User: Which surface of its target does this nanobody cover? The target is a rhodanese-like domain-containing protein from Flavobacteriaceae, possibly just one domain of it.

Target sequence: MTIASGSIWHSFLEQDANPEVLYVKSENEPEGTTRFGALSIPLHNTKSFKRTIENLDKQKHYYVYSKSGKSGAIACQNMEDAGFVETINLNGGIANF

Starting nanobody: QVQLVESGGGLVQAGGSLRLSCAASGFTSSRLRFWWYRQAPGKEREWVAAISTGSRLRWYADSVKGRFTISRDNAKNTVYLQMNSLKPEDTAVYYCNVDEYLNNGTIRTYWGQGTQVTVSA

The two are predicted to dock like this:
């Protein structure tokens, strides 16, 4: 995975002609608005998470964020292990964006 | 022991080219993300270029876009910065930076010693 902080992560996203954006949430997060056109994915439900990533195009570029960056890092690692070619995690998460 | 060794810096006239190298050794993980940063005298360190872990994406700061190219040779565990059309404003110490991603979500950050690039008018 690639790990980038705030403004650099956003610059990376803006330079990509065909980005995909994922918001990785924990069990205790309420349903809410996502940013950047993100698809919201719960990490705590392992079966749902695995099912969701199996349906994703593994050759695309995934810009991943989470509240603190920790769930996003775990999700990026799982996606990399499943054969995803490019994952970019927001270090420090959206809380400090 | 982890080491990052930059090389390829030097003195060059404006309009010239240089190729920087960053040789990485001693890492226990293969999950390495490489960046180039630079620091001009009296200024804060600034990001220049980055290459994705899959080497499929390359990113550049606006100030170097179209002039600099980052690349990676995984067999040599080495990252390059090809710098073309150099300007006096590119004068700086150039640093290789590596983030090592660990299985527990910990990130370890390493910096090279830097290599001086001086661009004369």
């Amino acid at each position: 995975m690639t790990i980038a902080s705030g403004s650099i992560w956003h610059s990376f996203l803006e330079q990509d002609a065909n980005p995909e954006v994922l918001y990785v949430k924990s069990e205790n997060e309420p349903e809410g608005t996502t940013r950047f056109g993100a698809l919201s994915i719960p990490l705590h439900n392992t079966k749902s998470f695995k099912r969701t990533i199996e349906n994703l195009d593994k050759q695309k570029h995934y810009y991943v964020y989470s509240k603190s960056g920790k769930s996003g890092a775990i999700a990026c690692q799982n996606m990399e292990d499943a054969g995803f070619v490019e994952t970019i995690n927001l270090n420090g998460g959206i809380a400090n964006f | 022991q982890v080491q990052l060794v930059e090389s390829g810096g030097g003195l060059v006239q404006a309009g010239g080219s240089l190729r920087l190298s960053c040789a990485a050794s001693g890492f226990t993980s293969s999950r390495l993300r490489f960046w180039w940063y630079r620091q001009a005298p009296g200024k804060e360190r600034e990001w220049v270029a980055a290459i994705s872990t899959g080497s499929r994406l390359r990113w550049y700061a606006d100030s170097v876009k179209g002039r600099f190219t980052i690349s990676r040779d995984n067999a040599k565990n080495t990252v390059y910065l090809q710098m073309n059309s150099l300007k006096p404003e590119d004068t700086a110490v150039y640093y290789c930076n590596v983030d090592e991603y660990l299985n527990n979500g910990t990130i370890r950050t390493y910096w090279g010693q830097g290599t001086q690039v001086t661009v004369s008018a």

Model: It covers the target's N-terminal residues Met1 to Ile3, a helix bearing Ile8, Phe12 and Gln15, strand residues including His61, Glu86 and Ile88, and another helix bearing Gln77 and Glu80. Numbering runs sequentially along each chain, without an antibody scheme. Every structure and binding outcome here comes from computation, and none from measurement. Each step mutates the template, meaning the best design so far.

User: The binder's Arg31, in CDR1, only grazes the target's Gln77 and Glu80. How does arginine 31 to threonine affect the bound state?

Model: It is predicted to stabilise it, so this becomes the template. Thr31 has no lasting contact with the target, while the binder's Trp35 gains one with the target's Ile3. The contacts offer little explanation beyond that.

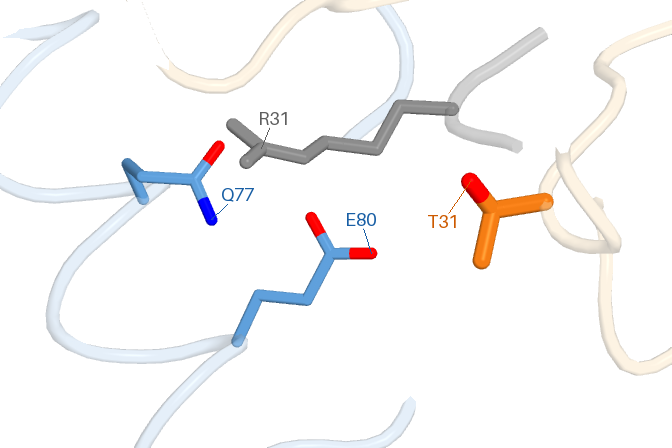
Arginine 31 to threonine near the target's Gln77 and Glu80, with the old side chain gray, the new one orange and target residues blue. In every panel, a dashed line is a polar contact in that particular model; the discussion ignores those that don't recur across predictions.

User: Trp59, in CDR2, lies against the target's Phe12, Gln15 and Ile88, and hydrogen bonds to Tyr63 and the Phe12 backbone. Could tryptophan 59 to phenylalanine cost the binder some grip?

Model: Yes, the predicted grip loosens greatly, and the template stays. No reliable bound arrangement emerges. Phenylalanine is smaller and lacks the indole NH, so it probably cannot fill or hydrogen bond to this site as tryptophan does.

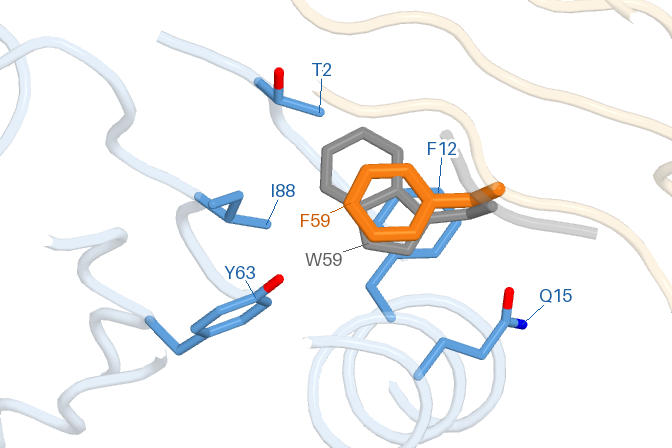
Tryptophan 59 to phenylalanine, with the target's Phe12, Gln15, Tyr63 and Ile88.

User: Arg33, in CDR1, touches the target's Met1 and Thr2, hydrogen bonds to the Met1 backbone and forms a salt bridge with Glu80. Is arginine 33 to glutamine beneficial, detrimental or neutral?

Model: Strongly beneficial in the prediction, and it is carried forward. Gln33 rests against the target's Thr2 and hydrogen bonds to the Ile3 backbone. The binder's Thr53 gains contacts with the target's Met1 and Thr2, and its Ser55 a backbone hydrogen bond to Glu86, though its Trp35 and Tyr101 lose some contacts. The shorter side chain may let CDR2 settle against the target's N-terminus, outweighing the lost salt bridge.

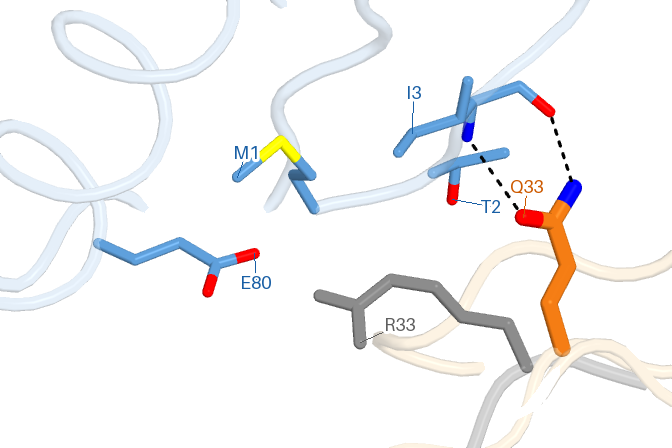
Arginine 33 to glutamine, with the target's Met1, Thr2, Ile3 and Glu80.

User: Thr31 holds nothing, and Arg58, in CDR2, just brushes the target's Gln15. Would threonine 31 to lysine together with arginine 58 to threonine be an upgrade?

Model: Yes, a predicted upgrade, and both enter the template. Lys31 forms a salt bridge with the target's Glu80, while Thr58 makes no persistent contact. The charge pair is a plausible reason, but neither mutation is tested alone, so neither can take the credit.

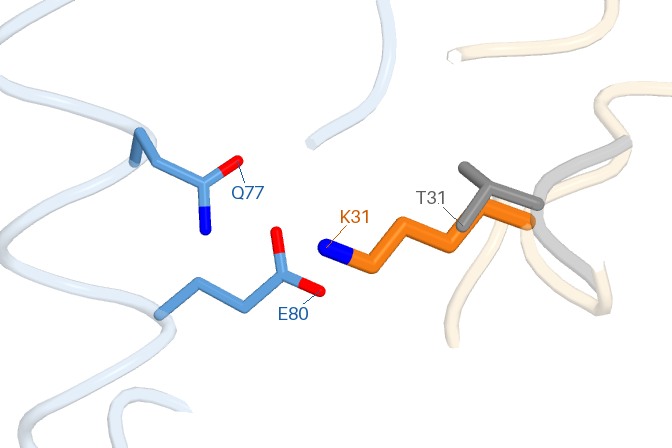
Threonine 31 to lysine, with the target's Gln77 and Glu80.

User: Leu57, in CDR2, nestles against the target's His61, Glu86 and Ile88. What does leucine 57 to phenylalanine do to the bound state?

Model: It is computed to destabilise it severely, so Leu57 stays. The binder has no dependable placement on the target. A rigid aromatic ring may be too bulky for a spot that leucine fits.

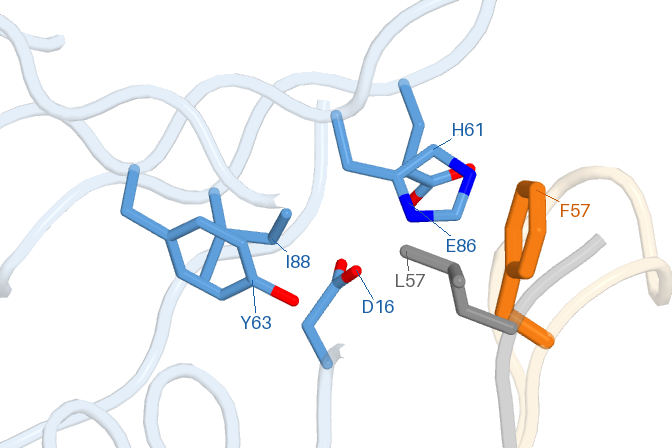
Leucine 57 to phenylalanine, with the target's His61, Glu86 and Ile88.

User: Gly54, in CDR2, has only marginal contact with the target's Val85 and Glu86. Could glycine 54 to lysine weaken the grip?

Model: Yes, the modelled grip loosens, and the mutation is dropped. Lys54 reaches the target's Glu80 and hydrogen bonds to the Phe84 backbone. However, the binder's Thr53 loses contacts with the target's Met1 and Thr2, and its Trp59 loses packing against Tyr63. Adding a side chain seems to shift the loop.

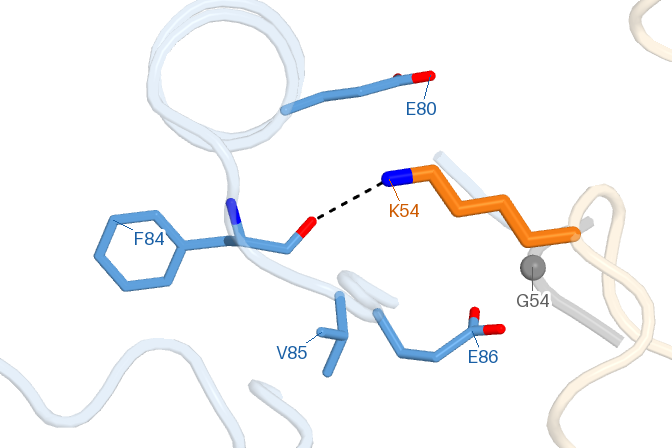
Glycine 54 to lysine, with the target's Glu80, Phe84, Val85 and Glu86.

User: Starting from that same lightly touching glycine, which label fits glycine 54 to proline: beneficial, detrimental or neutral?

Model: Detrimental, by prediction, so the template stands. Pro54 leans on the target's Glu86, and the binder's Trp35 picks up the target's Ala4. But the binder's Lys31 loses its salt bridge, and its Thr53 again loses contacts with the target's Met1 and Thr2. The loop may need glycine's small size or backbone freedom.

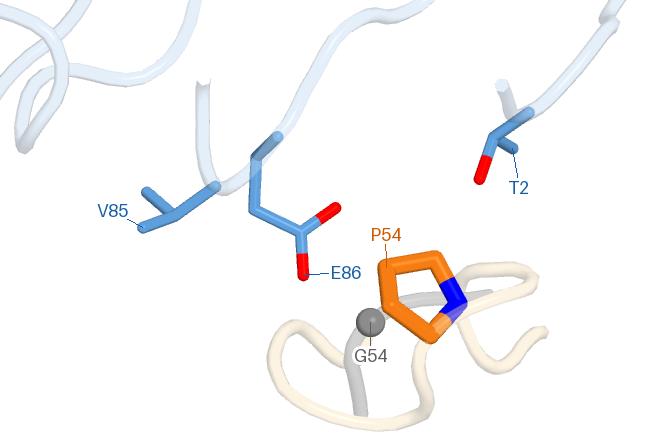
Glycine 54 to proline, with the target's Thr2, Val85 and Glu86.

User: In this template, Trp59 touches the target's Thr2, Phe12, Gln15, Tyr63 and Ile88, keeping its hydrogen bonds. Would tryptophan 59 to methionine be an upgrade?

Model: No, a large predicted downgrade, and it is discarded. The complex cannot be modelled with confidence. Methionine is hydrophobic, but presumably cannot replace a broad ring that also donates a hydrogen bond.

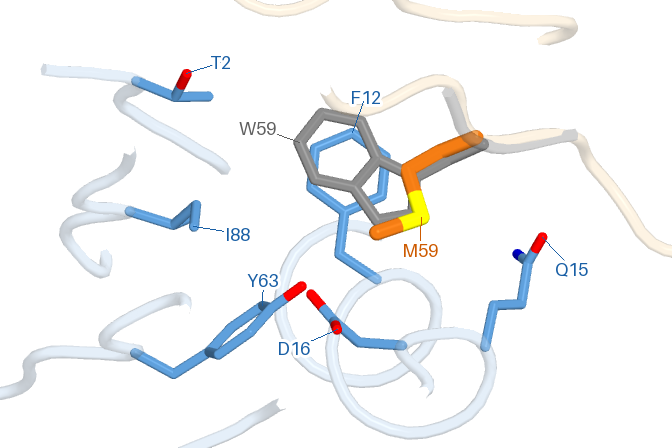
Tryptophan 59 to methionine, with the target's Thr2, Phe12, Gln15, Tyr63 and Ile88.

User: Gly54 still skims the target's Val85 and Glu86. How would you characterise the effect of glycine 54 to tyrosine on the bound state?

Model: The modelled bound state is destabilised, and glycine remains. Tyr54 contacts and hydrogen bonds to the target's Glu80, but the binder's Thr53, Trp59 and Lys65 lose packing against the target's Met1, Tyr63 and Gln15, respectively. Lysine, proline and tyrosine all disturb Thr53, suggesting that a side chain here unseats its neighbour.

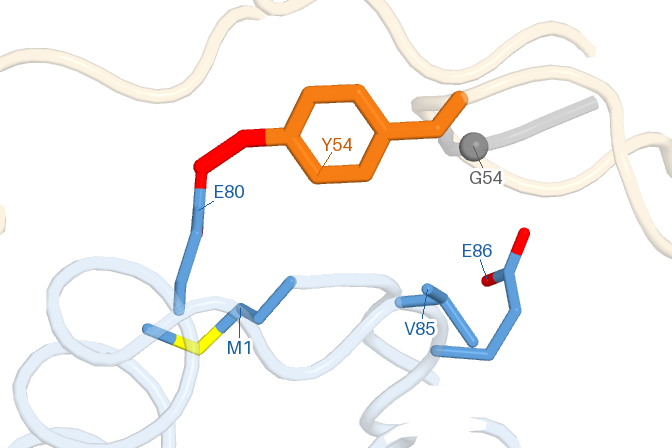
Glycine 54 to tyrosine, with the target's Met1, Glu80, Val85 and Glu86.

User: Tyr101, in CDR3, rests against the target's Ile3. Could tyrosine 101 to isoleucine cost some grip?

Model: No, the predicted grip tightens, and this is the new template. Ile101 touches both the target's Met1 and Ile3. A compact, branched hydrophobic side chain probably fits these nonpolar neighbours better than a phenol ring.

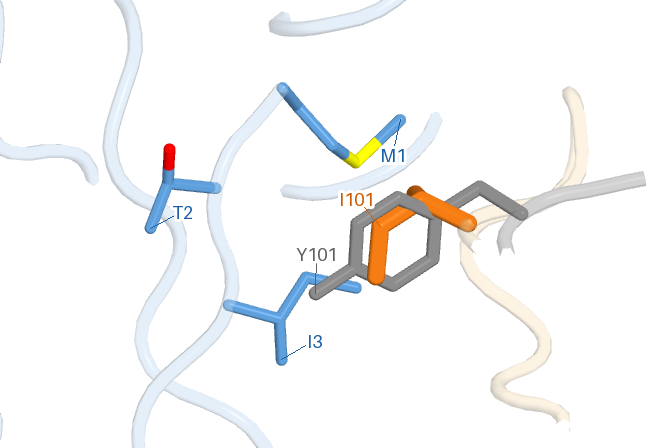
Tyrosine 101 to isoleucine, with the target's Met1, Thr2 and Ile3.

User: Ser52, in CDR2, hydrogen bonds to the target's Glu86. Is serine 52 to tyrosine beneficial, detrimental or neutral?

Model: It is predicted to be highly detrimental, so Ser52 stays. Tyr52 contacts the target's Met1, Thr2 and Glu80, hydrogen bonding to Glu80 and the Met1 backbone. The binder's Ser55 and Asp99 also gain contacts. Yet its Lys31 loses the salt bridge, its Ala50 leaves the target's Phe12, and its Thr53 loses the hydrogen bond to Met1. The large ring apparently makes new contacts by displacing more useful ones.

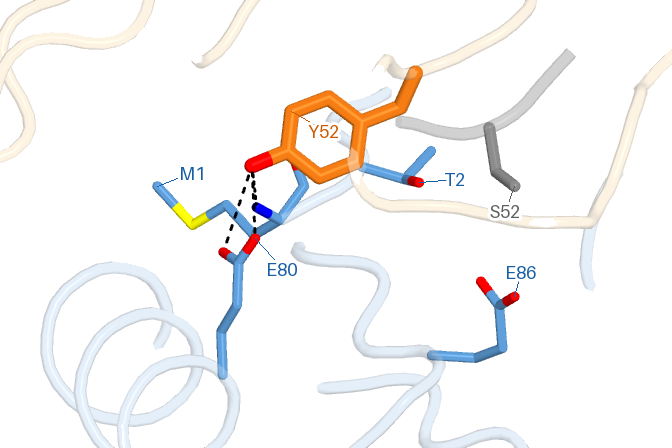
Serine 52 to tyrosine, with the target's Met1, Thr2, Glu80 and Glu86.

User: Asn103, in CDR3, is only faintly in contact with the target's Met1 and Gln77. Would swapping asparagine 103 to lysine be an upgrade?

Model: No, more of a wash in the prediction, and the template is unchanged. Lys103 merely grazes the target's Gln77, so its charge seems to find no partner.

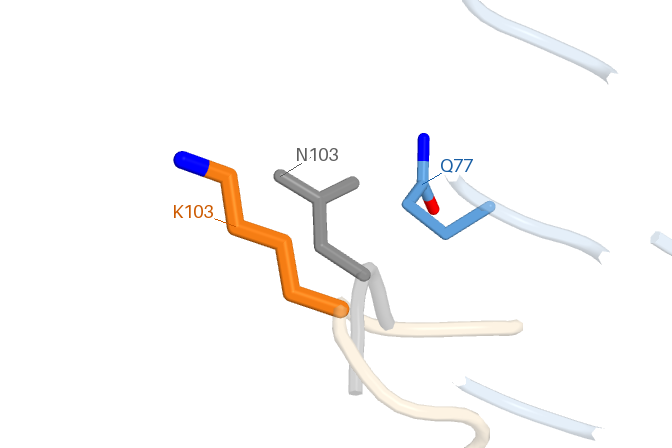
Asparagine 103 to lysine, with the target's Gln77.

User: With Ile101 now in place, Trp59 keeps its contacts with the target's Thr2, Phe12, Gln15, Tyr63 and Ile88. How does tryptophan 59 to phenylalanine affect this bound state?

Model: The predicted bound state is greatly destabilised, and tryptophan stays. This time the complex can be modelled: Phe59 keeps the target's Phe12 and Gln15, but loses the other contacts and the hydrogen bonds. The binder's Ser52 and Arg56 gain contacts with the target's Thr2 and Val85, which appear not to compensate.

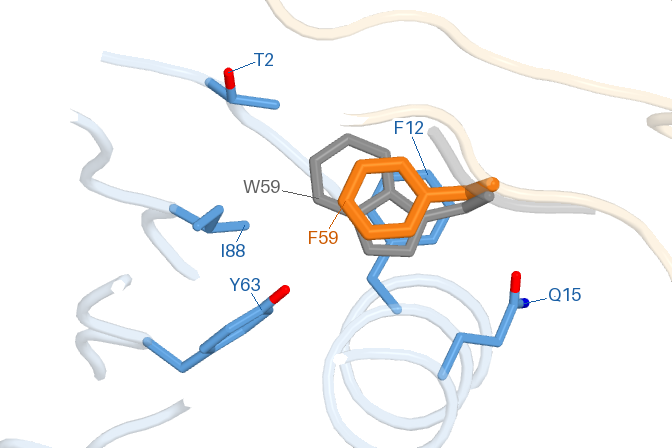
Tryptophan 59 to phenylalanine, with the target's Thr2, Phe12, Gln15, Tyr63 and Ile88.

User: Asn103 still just brushes the target's Met1 and Gln77. Could asparagine 103 to isoleucine loosen the grip?

Model: No, the computed grip stays about as before, and the mutation is not kept. Ile103 has no sustained contact with the target. This position probably lies too far out to matter much.

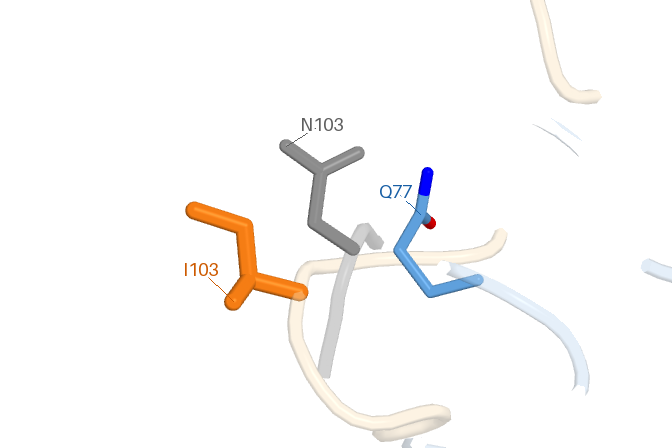
Asparagine 103 to isoleucine, with the target's Gln77.

User: Leu57 still sits among the target's His61, Glu86 and Ile88. Which label suits leucine 57 to tryptophan: beneficial, detrimental or neutral?

Model: Very detrimental, as modelled, so the template holds. Trp57 touches the target's His61 and Glu86 and hydrogen bonds to His61, but loses Ile88. The binder's Thr53 and Trp59 also lose packing against the target's Met1 and Tyr63. As with phenylalanine, aromatic bulk seems to crowd the site.

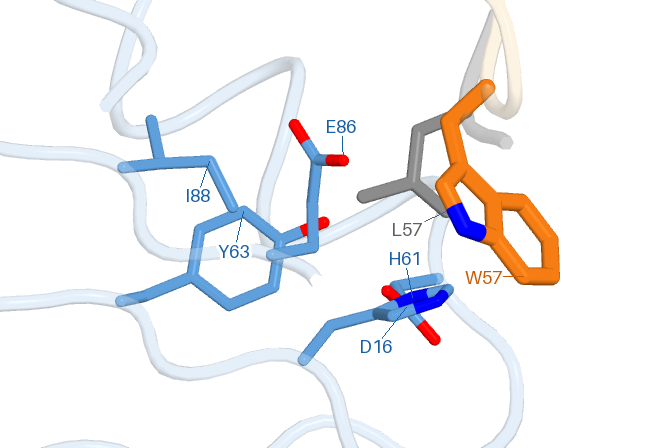
Leucine 57 to tryptophan, with the target's His61, Tyr63, Glu86 and Ile88.

User: Thr53, in CDR2, touches the target's Met1 and hydrogen bonds to Met1 and Thr2, while Trp59 fills its usual site by Phe12 and Tyr63. Would threonine 53 to arginine with tryptophan 59 to phenylalanine be an upgrade?

Model: No, a major predicted downgrade, and neither is kept. Arg53 loses the hydrogen bond to the target's Met1 and forms a salt bridge with Glu80, while the binder's Lys31 loses its own. Phe59 retains only the target's Phe12 and Gln15. That mutation alone is predicted to do great harm, so it could account for the result, leaving the effect of Arg53 uncertain.

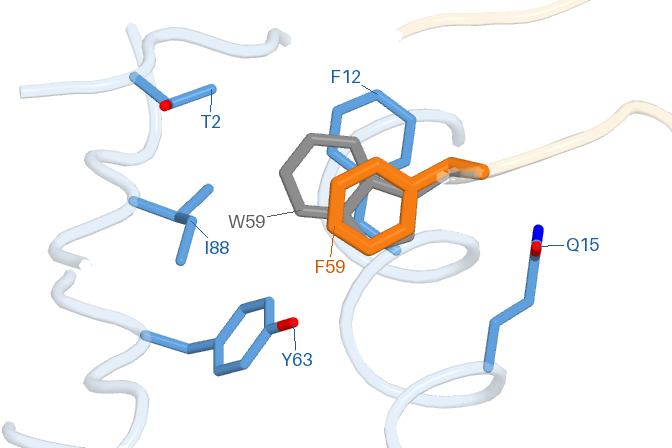
Tryptophan 59 to phenylalanine, with the target's Thr2, Phe12, Gln15, Tyr63 and Ile88.

User: Lys31 forms a salt bridge with the target's Glu80. What does lysine 31 to arginine do to the bound state?

Model: The predicted bound state is essentially unaltered, and Lys31 stays. Arg31 makes the same salt bridge, so either positive residue seems to serve. The starting arginine only grazed Glu80, perhaps because the binder's Arg33 was then paired with it.

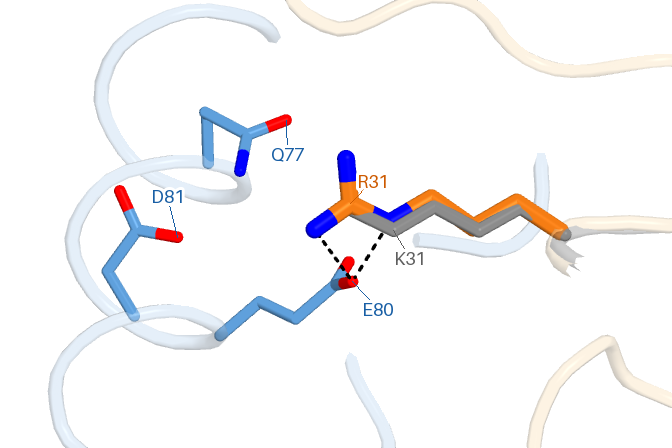
Lysine 31 to arginine, with the target's Gln77, Glu80 and Asp81.

User: Arg56, in CDR2, lies against the target's Val85 and Glu86, with its backbone hydrogen bonded to Glu86. Ile107, in CDR3, touches the target's Ile3. Could arginine 56 to leucine plus isoleucine 107 to methionine cost some grip?

Model: No, the expected grip is about the same, and the template is retained. Leu56 and Met107 preserve those contacts, probably because a backbone hydrogen bond and general nonpolar packing can survive a change of side chain.

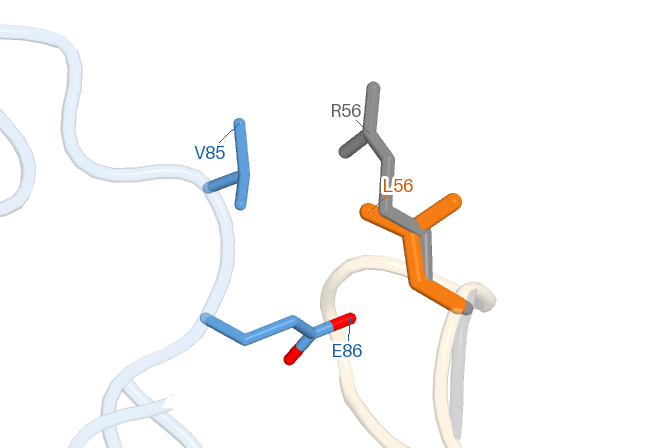
Arginine 56 to leucine, with the target's Val85 and Glu86.

User: Which design is best overall, and what does this target want from a binder?

Model: The best combines arginine 31 to lysine, arginine 33 to glutamine, arginine 58 to threonine and tyrosine 101 to isoleucine. It is predicted to bind far better than the starting nanobody, with a confidently modelled interface.

Final sequence: QVQLVESGGGLVQAGGSLRLSCAASGFTSSKLQFWWYRQAPGKEREWVAAISTGSRLTWYADSVKGRFTISRDNAKNTVYLQMNSLKPEDTAVYYCNVDEILNNGTIRTYWGQGTQVTVSA

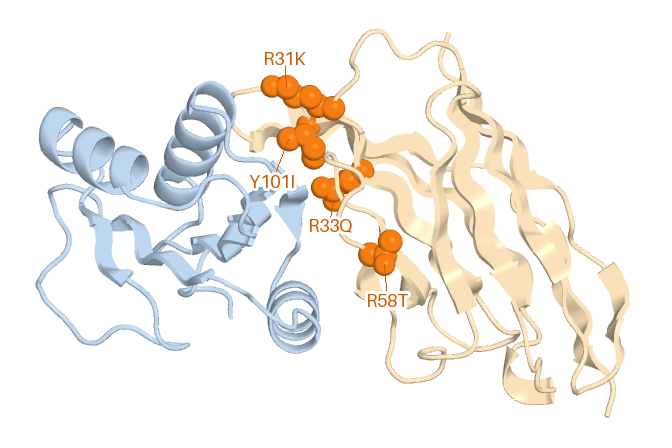
The final complex, with the target pale blue, the binder pale orange and side chains that differ from the start as orange spheres.

The predictions favor a hydrophobic core in which the binder's Trp35, Trp47 and Ala50 surround the target's Phe12, and its Trp59 supplies both a broad ring and hydrogen bonding. Beside that, the target's His61, Glu86 and Ile88 suit leucine at binder position 57, and Glu86 suits a small hydrogen-bonding serine at 52.

At the target's N-terminus, they favor the binder's Gln33 and Thr53 for hydrogen bonding, and nonpolar side chains at 101 and 107 against Ile3. Either lysine or arginine at 31 can pair with the target's Glu80. Binder position 103 appears tolerant, as do 56 and 107 in the one combination tried.

The predictions argue against shrinking the binder's Trp59, placing aromatic rings at 52 or 57, and replacing Gly54, since any contacts gained there tend to come at the expense of those already holding CDR2 against the target.